# Side-chain swaps in a nanobody designed against APRR5

The target was the response regulatory domain of *Arabidopsis thaliana* two-component response regulator-like APRR5.

Target sequence: RVLLVEADDSTRQIIAALLRKCSYRVAAVPDGLKAWEMLKGKPESVDLILTEVDLPSISGYALLTLIMEHDICKNIPVIMMSTQDSVNTVYKCMLKGAADYLVKPLRRNELRNLWQHVW

Starting nanobody, numbered sequentially: QVQLVESGGGLVQPGGSLRLSCAASGFTSRISSFQFLGWFRQAPGQGLEAVAAITVPSGRTYYADSVKGRFTISRDNSKNTLYLQMNSLRAEDTAVYYCAAIRPNGPIIGDLTSYWGQGTLVTVSS

The two are predicted to dock like this:
Amino acid sequence: RVLLVEADDSTRQIIAALLRKCSYRVAAVPDGLKAWEMLKGKPESVDLILTEVDLPSISGYALLTLIMEHDICKNIPVIMMSTQDSVNTVYKCMLKGAADYLVKPLRRNELRNLWQHVW
Amino acid sequence: QVQLVESGGGLVQPGGSLRLSCAASGFTSRISSFQFLGWFRQAPGQGLEAVAAITVPSGRTYYADSVKGRFTISRDNSKNTLYLQMNSLRAEDTAVYYCAAIRPNGPIIGDLTSYWGQGTLVTVSS
Repeated sequence: RVLLVEADDSTRQIIAALLRKCSYRVAAVPDGLKAWEMLKGKPESVDLILTEVDLPSISGYALLTLIMEHDICKNIPVIMMSTQDSVNTVYKCMLKGAADYLVKPLRRNELRNLWQHVW
Repeated sequence: QVQLVESGGGLVQPGGSLRLSCAASGFTSRISSFQFLGWFRQAPGQGLEAVAAITVPSGRTYYADSVKGRFTISRDNSKNTLYLQMNSLRAEDTAVYYCAAIRPNGPIIGDLTSYWGQGTLVTVSS
């Protein structure tokens, strides 16, 4: 039920494994275009989106914008993740409708409590 | 409906300290329910600079490189107040400091409103 969007194969596999250990069902994709195609096809199948900010094809910021402009998808909480800790980037993501922003490397407790952080 | 009021600004010598406060009030104004709480500043003749932030759900804090190690953002949910502790102040920190917050308007996650205070002046001068 979690859509994970992460371009780096190693990071994607590690995060997906940690999420599955926390009892989340995970669909993991390597880029924003593939993520958007999945969301458009079956938006009700996704309960939460965890996306990297810097993605090939469609950036995470562009993906966030597409999601928040879509009548059905805009109800899905989107959590941004990045190695960037810029206050301005965090503010812009939150203003665009992100539910939270996390700085890599992600902590196990942050992943375990994702639903609690997207109220 | 939400009001943010900054206080604690003033004149301080270089190397000094100040603590800014941002009190939230109004209907549905609990700072624990906001997704973003932050401090911005604007020096005379300059643009707005993001200084520090907390993303409330995770509790993560973020700082501009110019203030890392000197400024600390914090909150007290029981007092409904956001703080900025500013230590080792420099002339370059002279600015009007603004408190800002982002909150959902309702059950739709992407429907957000930002709130800004009117600012408090900090002057660092000998």

All structures and binding outcomes described here were computed predictions, not measurements.

## 1. S58→D + L112→Y

Grafting S58→D + L112→Y onto the starting nanobody, the initial template, loosened its predicted grip. In CDR2, S58 had hydrogen-bonded to target D100 and H117, while L112 in CDR3 lay against target G97. The candidate could not be placed reliably, so repulsion between the new aspartate and target D100 remained a conjecture. Neither swap was kept.

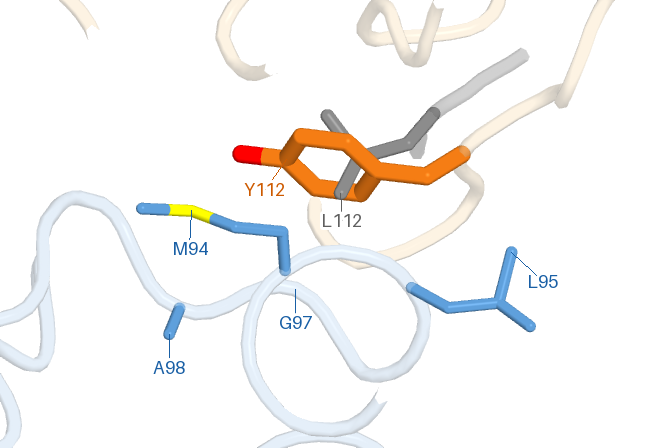
L112→Y near target M94, L95, G97 and A98, with the old side chain gray, the new one orange and target residues blue. Here and below, any dashes link polar atoms that lie close in one sampled model; the description keeps to bonds found in a majority of the models.

## 2. Q35→N + P104→R

For Q35→N + P104→R, predicted binding improved relative to the template. In CDR1, N35 preserved the contact with target M94 and added a hydrogen bond to the backbone of target A99. In CDR3, where proline had lacked a stable partner, R104 bonded to the target backbone at G97 and rested against A99. Either swap could have supplied the gain, and both entered the template.

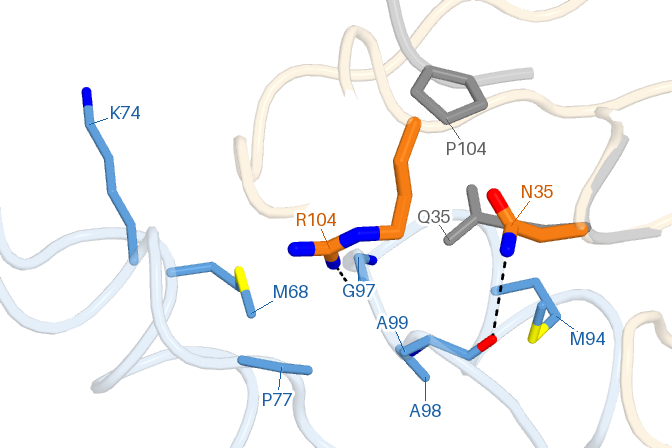
Q35→N + P104→R beside target M94, G97 and A99.

## 3. P107→D

With P107→D, computed binding came out about equal to the template's. This CDR3 proline had only grazed target W119, and aspartate found no lasting partner, suggesting a peripheral position. Proline was retained.

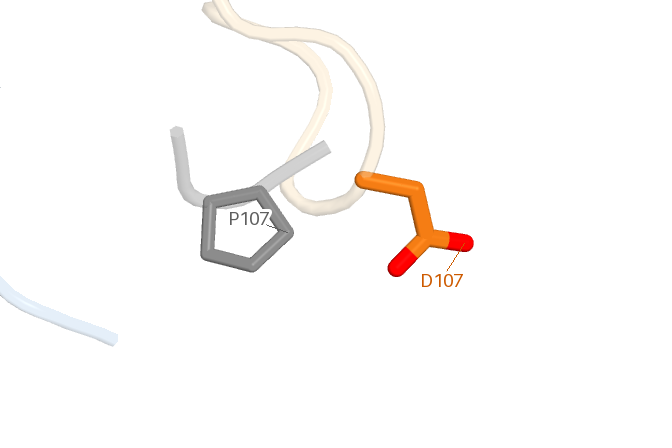
P107→D, with the old binder superimposed on the new pose and no target residue near enough to draw.

## 4. R60→M + I109→N

R60→M + I109→N merited a look because it scarcely moved predicted binding. In CDR2, methionine still touched target V103 but lost arginine's bond to that residue's backbone and its salt bridge to target E110. Relief of repulsion from target R107 may have compensated. CDR3 position 109 remained marginal, and binder R104 lost contact with target A99. The template stood.

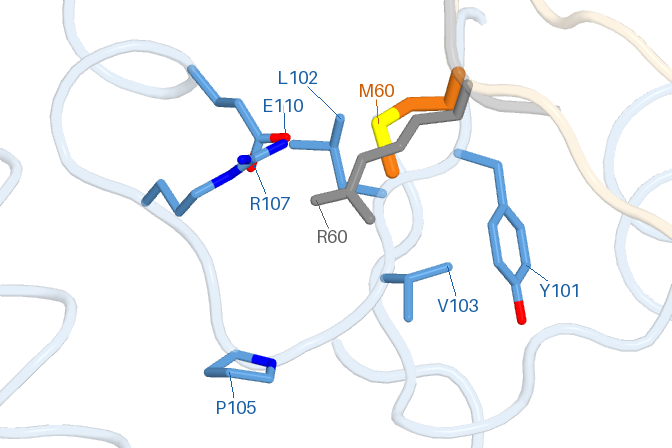
R60→M near target V103, R107 and E110.

## 5. I108→Y

The I108→Y candidate looked like neither a better nor a worse binder than the template in the prediction. Tyrosine settled against target N75, which the CDR3 isoleucine had only brushed, while binder R104 lost its contact with target A99. The exchange brought no evident benefit and was not kept.

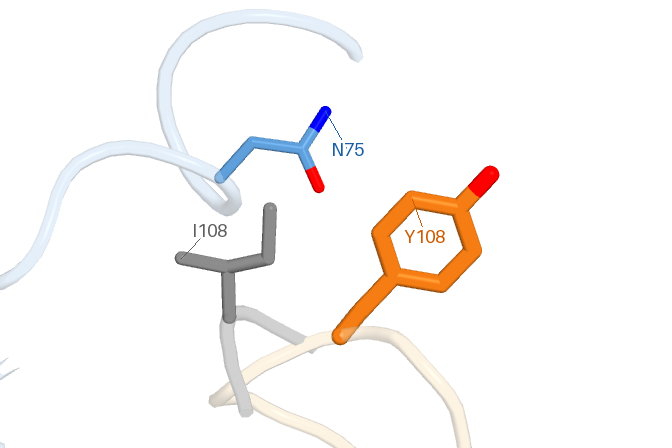
I108→Y beside target N75, with the old binder superimposed on the new pose.

## 6. L112→V

Introducing L112→V into the template improved its modelled grip. Leucine had lain against target G97, whereas the shorter valine met target L95. A helical leucine plausibly offered this CDR3 position a better hydrophobic partner than a loop glycine. The swap was carried forward.

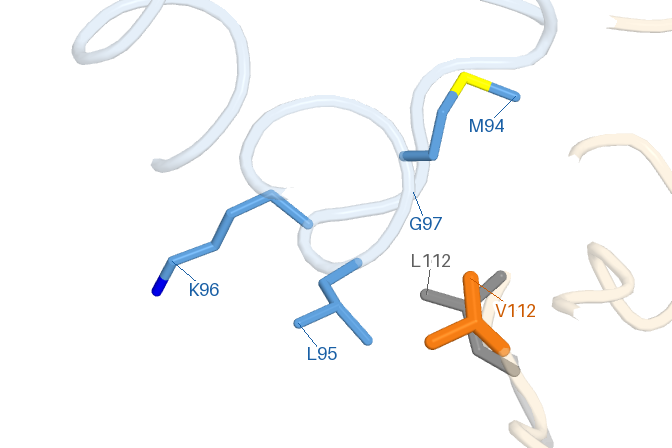
L112→V beside target M94, L95, K96 and G97.

## 7. I108→L

For I108→L, predicted binding remained essentially unchanged. The faint contact with target N75 disappeared, and binder T55 gained one with target M94. Isoleucine, tyrosine and leucine thus fared alike, suggesting that position 108 contributed little. Isoleucine stayed.

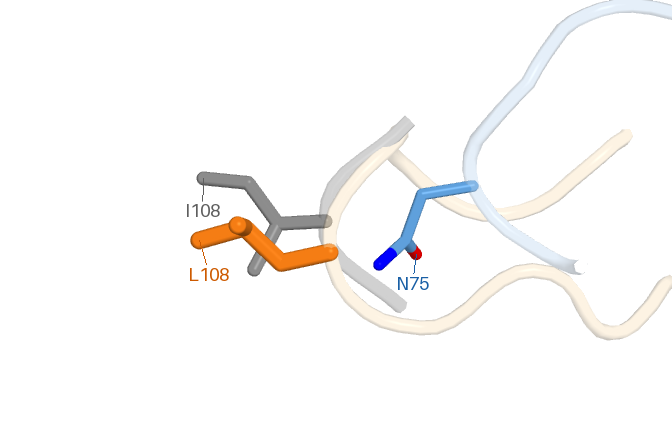
I108→L near target N75.

## 8. T55→F

With T55→F, computed binding came out far weaker than the template's. This CDR2 threonine had hydrogen-bonded to D100 and the Y101 backbone in a target strand. Phenylalanine pressed against target M94 and D100 but had no hydroxyl to replace those bonds. Binder N35 also lost its bond to target A99, and binder S58 its backbone bond to target D100. Despite new contacts elsewhere, the ring apparently disrupted a polar network, and the swap was dropped.

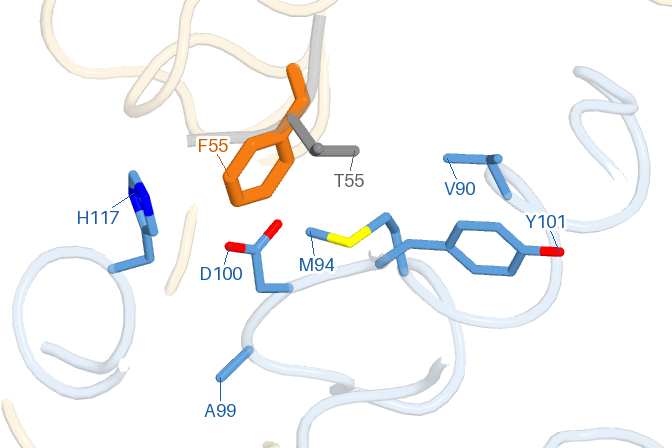
T55→F among target M94, A99, D100 and Y101.

## 9. F36→Q + Y62→T

F36→Q + Y62→T was of interest because it severely impaired predicted binding. In CDR1, glutamine lost phenylalanine's contact with target V90 and placed a polar side chain against target Y91 and M94. In CDR2, threonine touched target D85, V87 and V90 but gave up tyrosine's contacts with Y101 and V103, including the bond to the Y101 backbone. Either change could have been costly, and neither was kept.

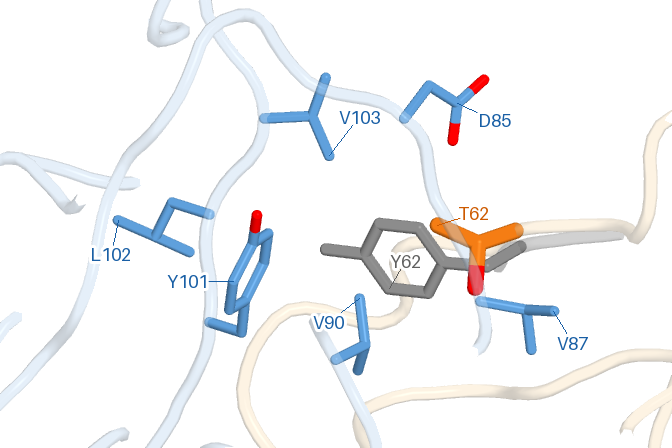
Y62→T among target D85, V87, V90, Y101 and V103.

## 10. F36→L

The F36→L candidate was predicted to be a better binder than the template. Leucine gave up target V90 but held Y91 and M94. Target Y91 also gained hydrogen bonds to the binder backbone at W39 and A52 and a contact with binder A50, while parting from binder W116. The smaller side chain may have let that tyrosine seat more closely. This candidate became the template.

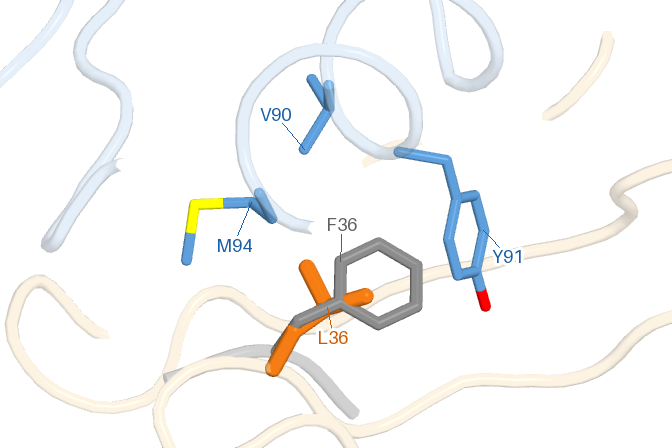
F36→L facing target V90, Y91 and M94.

## 11. L36→I + S58→D

Grafting L36→I + S58→D onto the template loosened its computed grip. Isoleucine kept leucine's partners, although binder W39 lost its bond to target Y91. D58 replaced serine's hydrogen bonds to target D100 with a nearby like charge, and binder T55 also lost its bond to D100. Repulsion was a plausible cause, consistent with candidate 1, but S58→D was never tested alone. The template was retained.

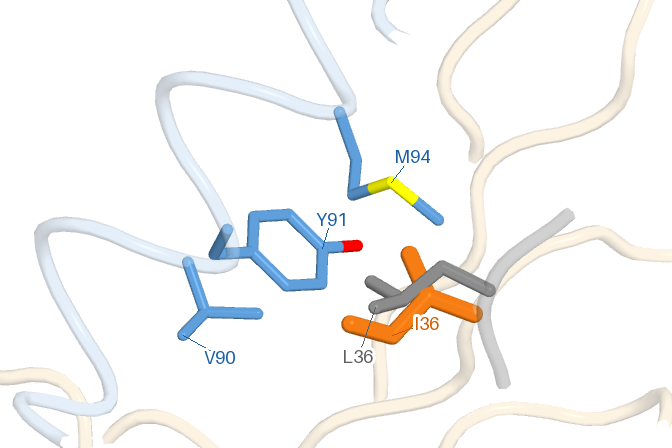
L36→I facing target V90, Y91 and M94.

## 12. R104→F + D111→E

For R104→F + D111→E, modelled binding stayed level with the template's. Arginine had by now bonded to the target backbone at K74, N75, I76 and G97. Phenylalanine instead nestled among target M68, I76, P77, G97 and A99, perhaps trading polar bonds for comparable nonpolar contact. CDR3 position 111 lost only a glancing touch on target M68. Neither swap was adopted.

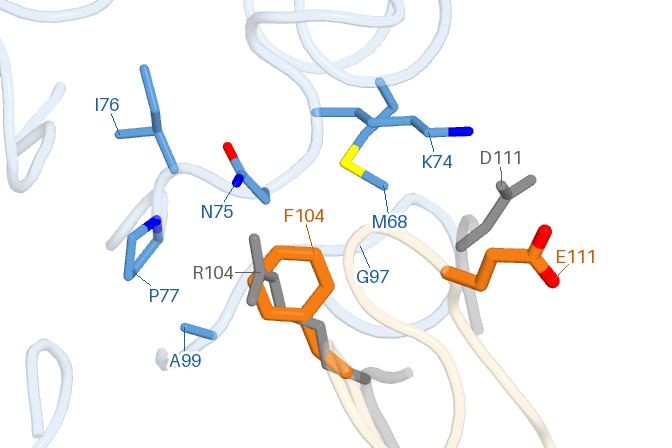
R104→F + D111→E near target M68, I76, P77, G97 and A99.

## 13. A53→F + P57→A

With A53→F + P57→A, both in CDR2, predicted binding came out stronger than the template's. F53 reached target V87 as well as alanine's partner Y91, though Y91 lost its bonds to the binder backbone. A57 only skimmed target D100, Q116 and H117, which proline had engaged. Broader hydrophobic coverage of the helix may have outweighed these losses, but the swaps were not separated. Both joined the template.

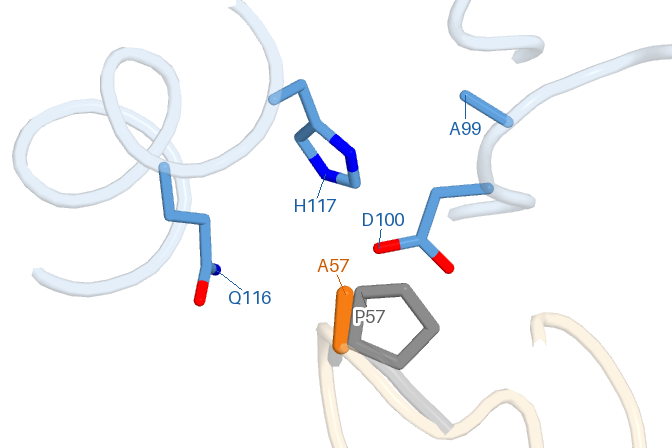
P57→A near target D100, Q116 and H117.

## 14. Y62→K + V112→G

Y62→K + V112→G deserved attention because it greatly impaired predicted binding. Binder Y62 had spanned target D85, V90, Y101 and V103, and binder V112 had met target L95. No dependable complex emerged, so there were no new contacts to interpret. Loss of either hydrophobic side chain could have contributed, and both swaps were discarded.

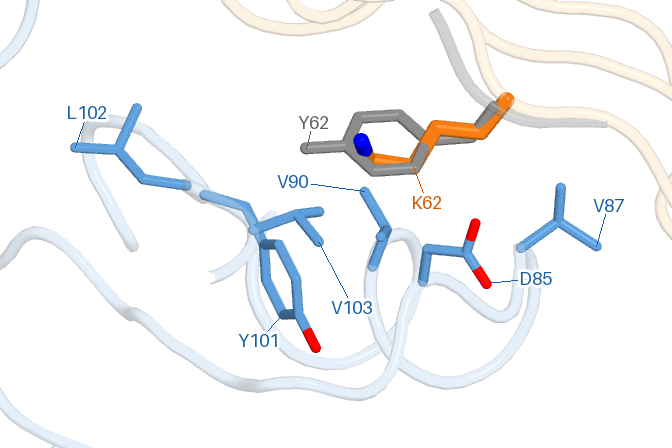
Y62→K near target D85, V90, Y101 and V103.

## 15. N35→W

As modelled, the N35→W candidate looked like a far worse binder than the template. Tryptophan leaned on target A98 and A99 but forfeited asparagine's bond to the A99 backbone. Binder R104 also lost its bonds to the target backbone at K74, I76 and G97, suggesting that the bulky indole displaced it. Asparagine stayed.

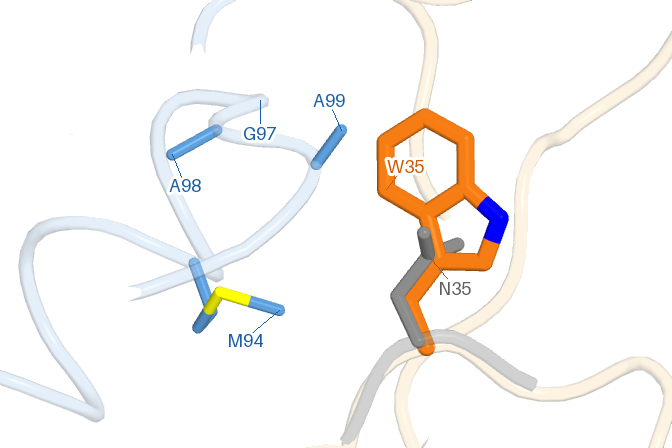
N35→W beside target M94, G97, A98 and A99.

## 16. L36→V + R60→Y

Adding L36→V + R60→Y to the template sharply loosened its predicted grip. Valine kept target M94 but no longer reached Y91. Tyrosine lay against target L102, V103 and E110, exchanging the E110 salt bridge for a hydrogen bond and losing the bond to the V103 backbone. Because candidate 4 had tolerated losing R60, the short valine or the added ring seemed likelier causes than the missing charge. Neither swap was kept.

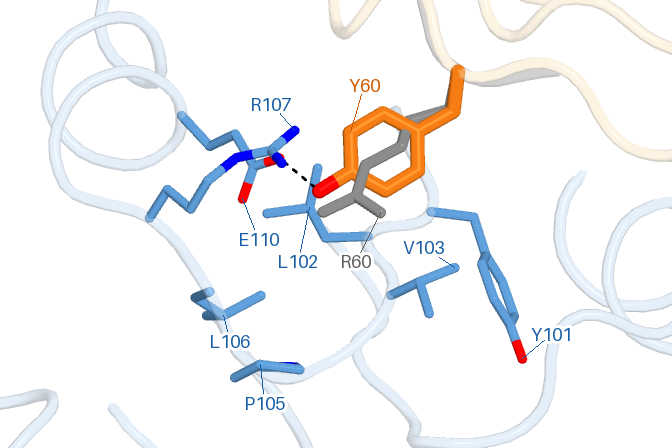
R60→Y near target L102, V103, R107 and E110.

## What the predictions favored

Candidate 13 was the best overall, with a confidently modelled interface and far better predicted binding than the start. It carried Q35→N + F36→L + A53→F + P57→A + P104→R + L112→V.

Final sequence: QVQLVESGGGLVQPGGSLRLSCAASGFTSRISSFNLLGWFRQAPGQGLEAVAFITVASGRTYYADSVKGRFTISRDNSKNTLYLQMNSLRAEDTAVYYCAAIRRNGPIIGDVTSYWGQGTLVTVSS

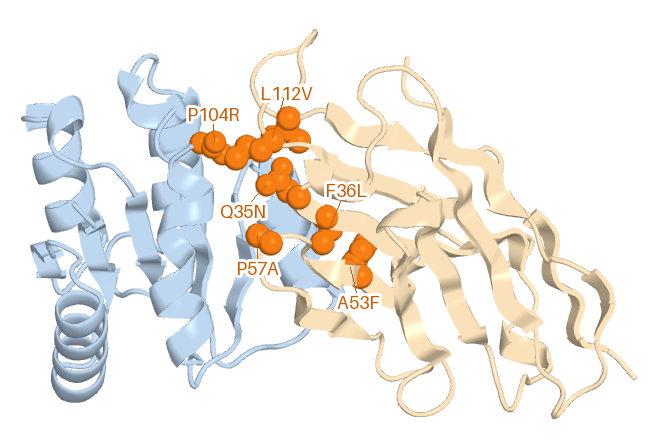
The final complex, with the target pale blue, the binder pale orange and side chains that differ from the start as orange spheres.

The predictions favored hydrophobic coverage of the target helix bearing V87, Y91, M94 and L95, supplied by binder L36, F53, I102 and V112 together with framework F40 and A50. Fit appeared to matter more than bulk, since leucine outperformed phenylalanine at 36 and valine outperformed leucine at 112. Binder Y62 bridged this helix and the target strand, and framework K68 paired with target D85.

They also favored compact hydrogen-bonding residues at binder positions 35, 55 and 58, facing target A99 and D100, and a long or aromatic side chain at binder 104 to reach the neighboring loops. Binder positions 107–109 and 111 tolerated the swaps tried.

The clearest features to avoid were large aromatics at binder positions 35 and 55. Paired swaps also argued, less directly, against aspartate at 58, replacing Y62, and a polar or β-branched residue at 36.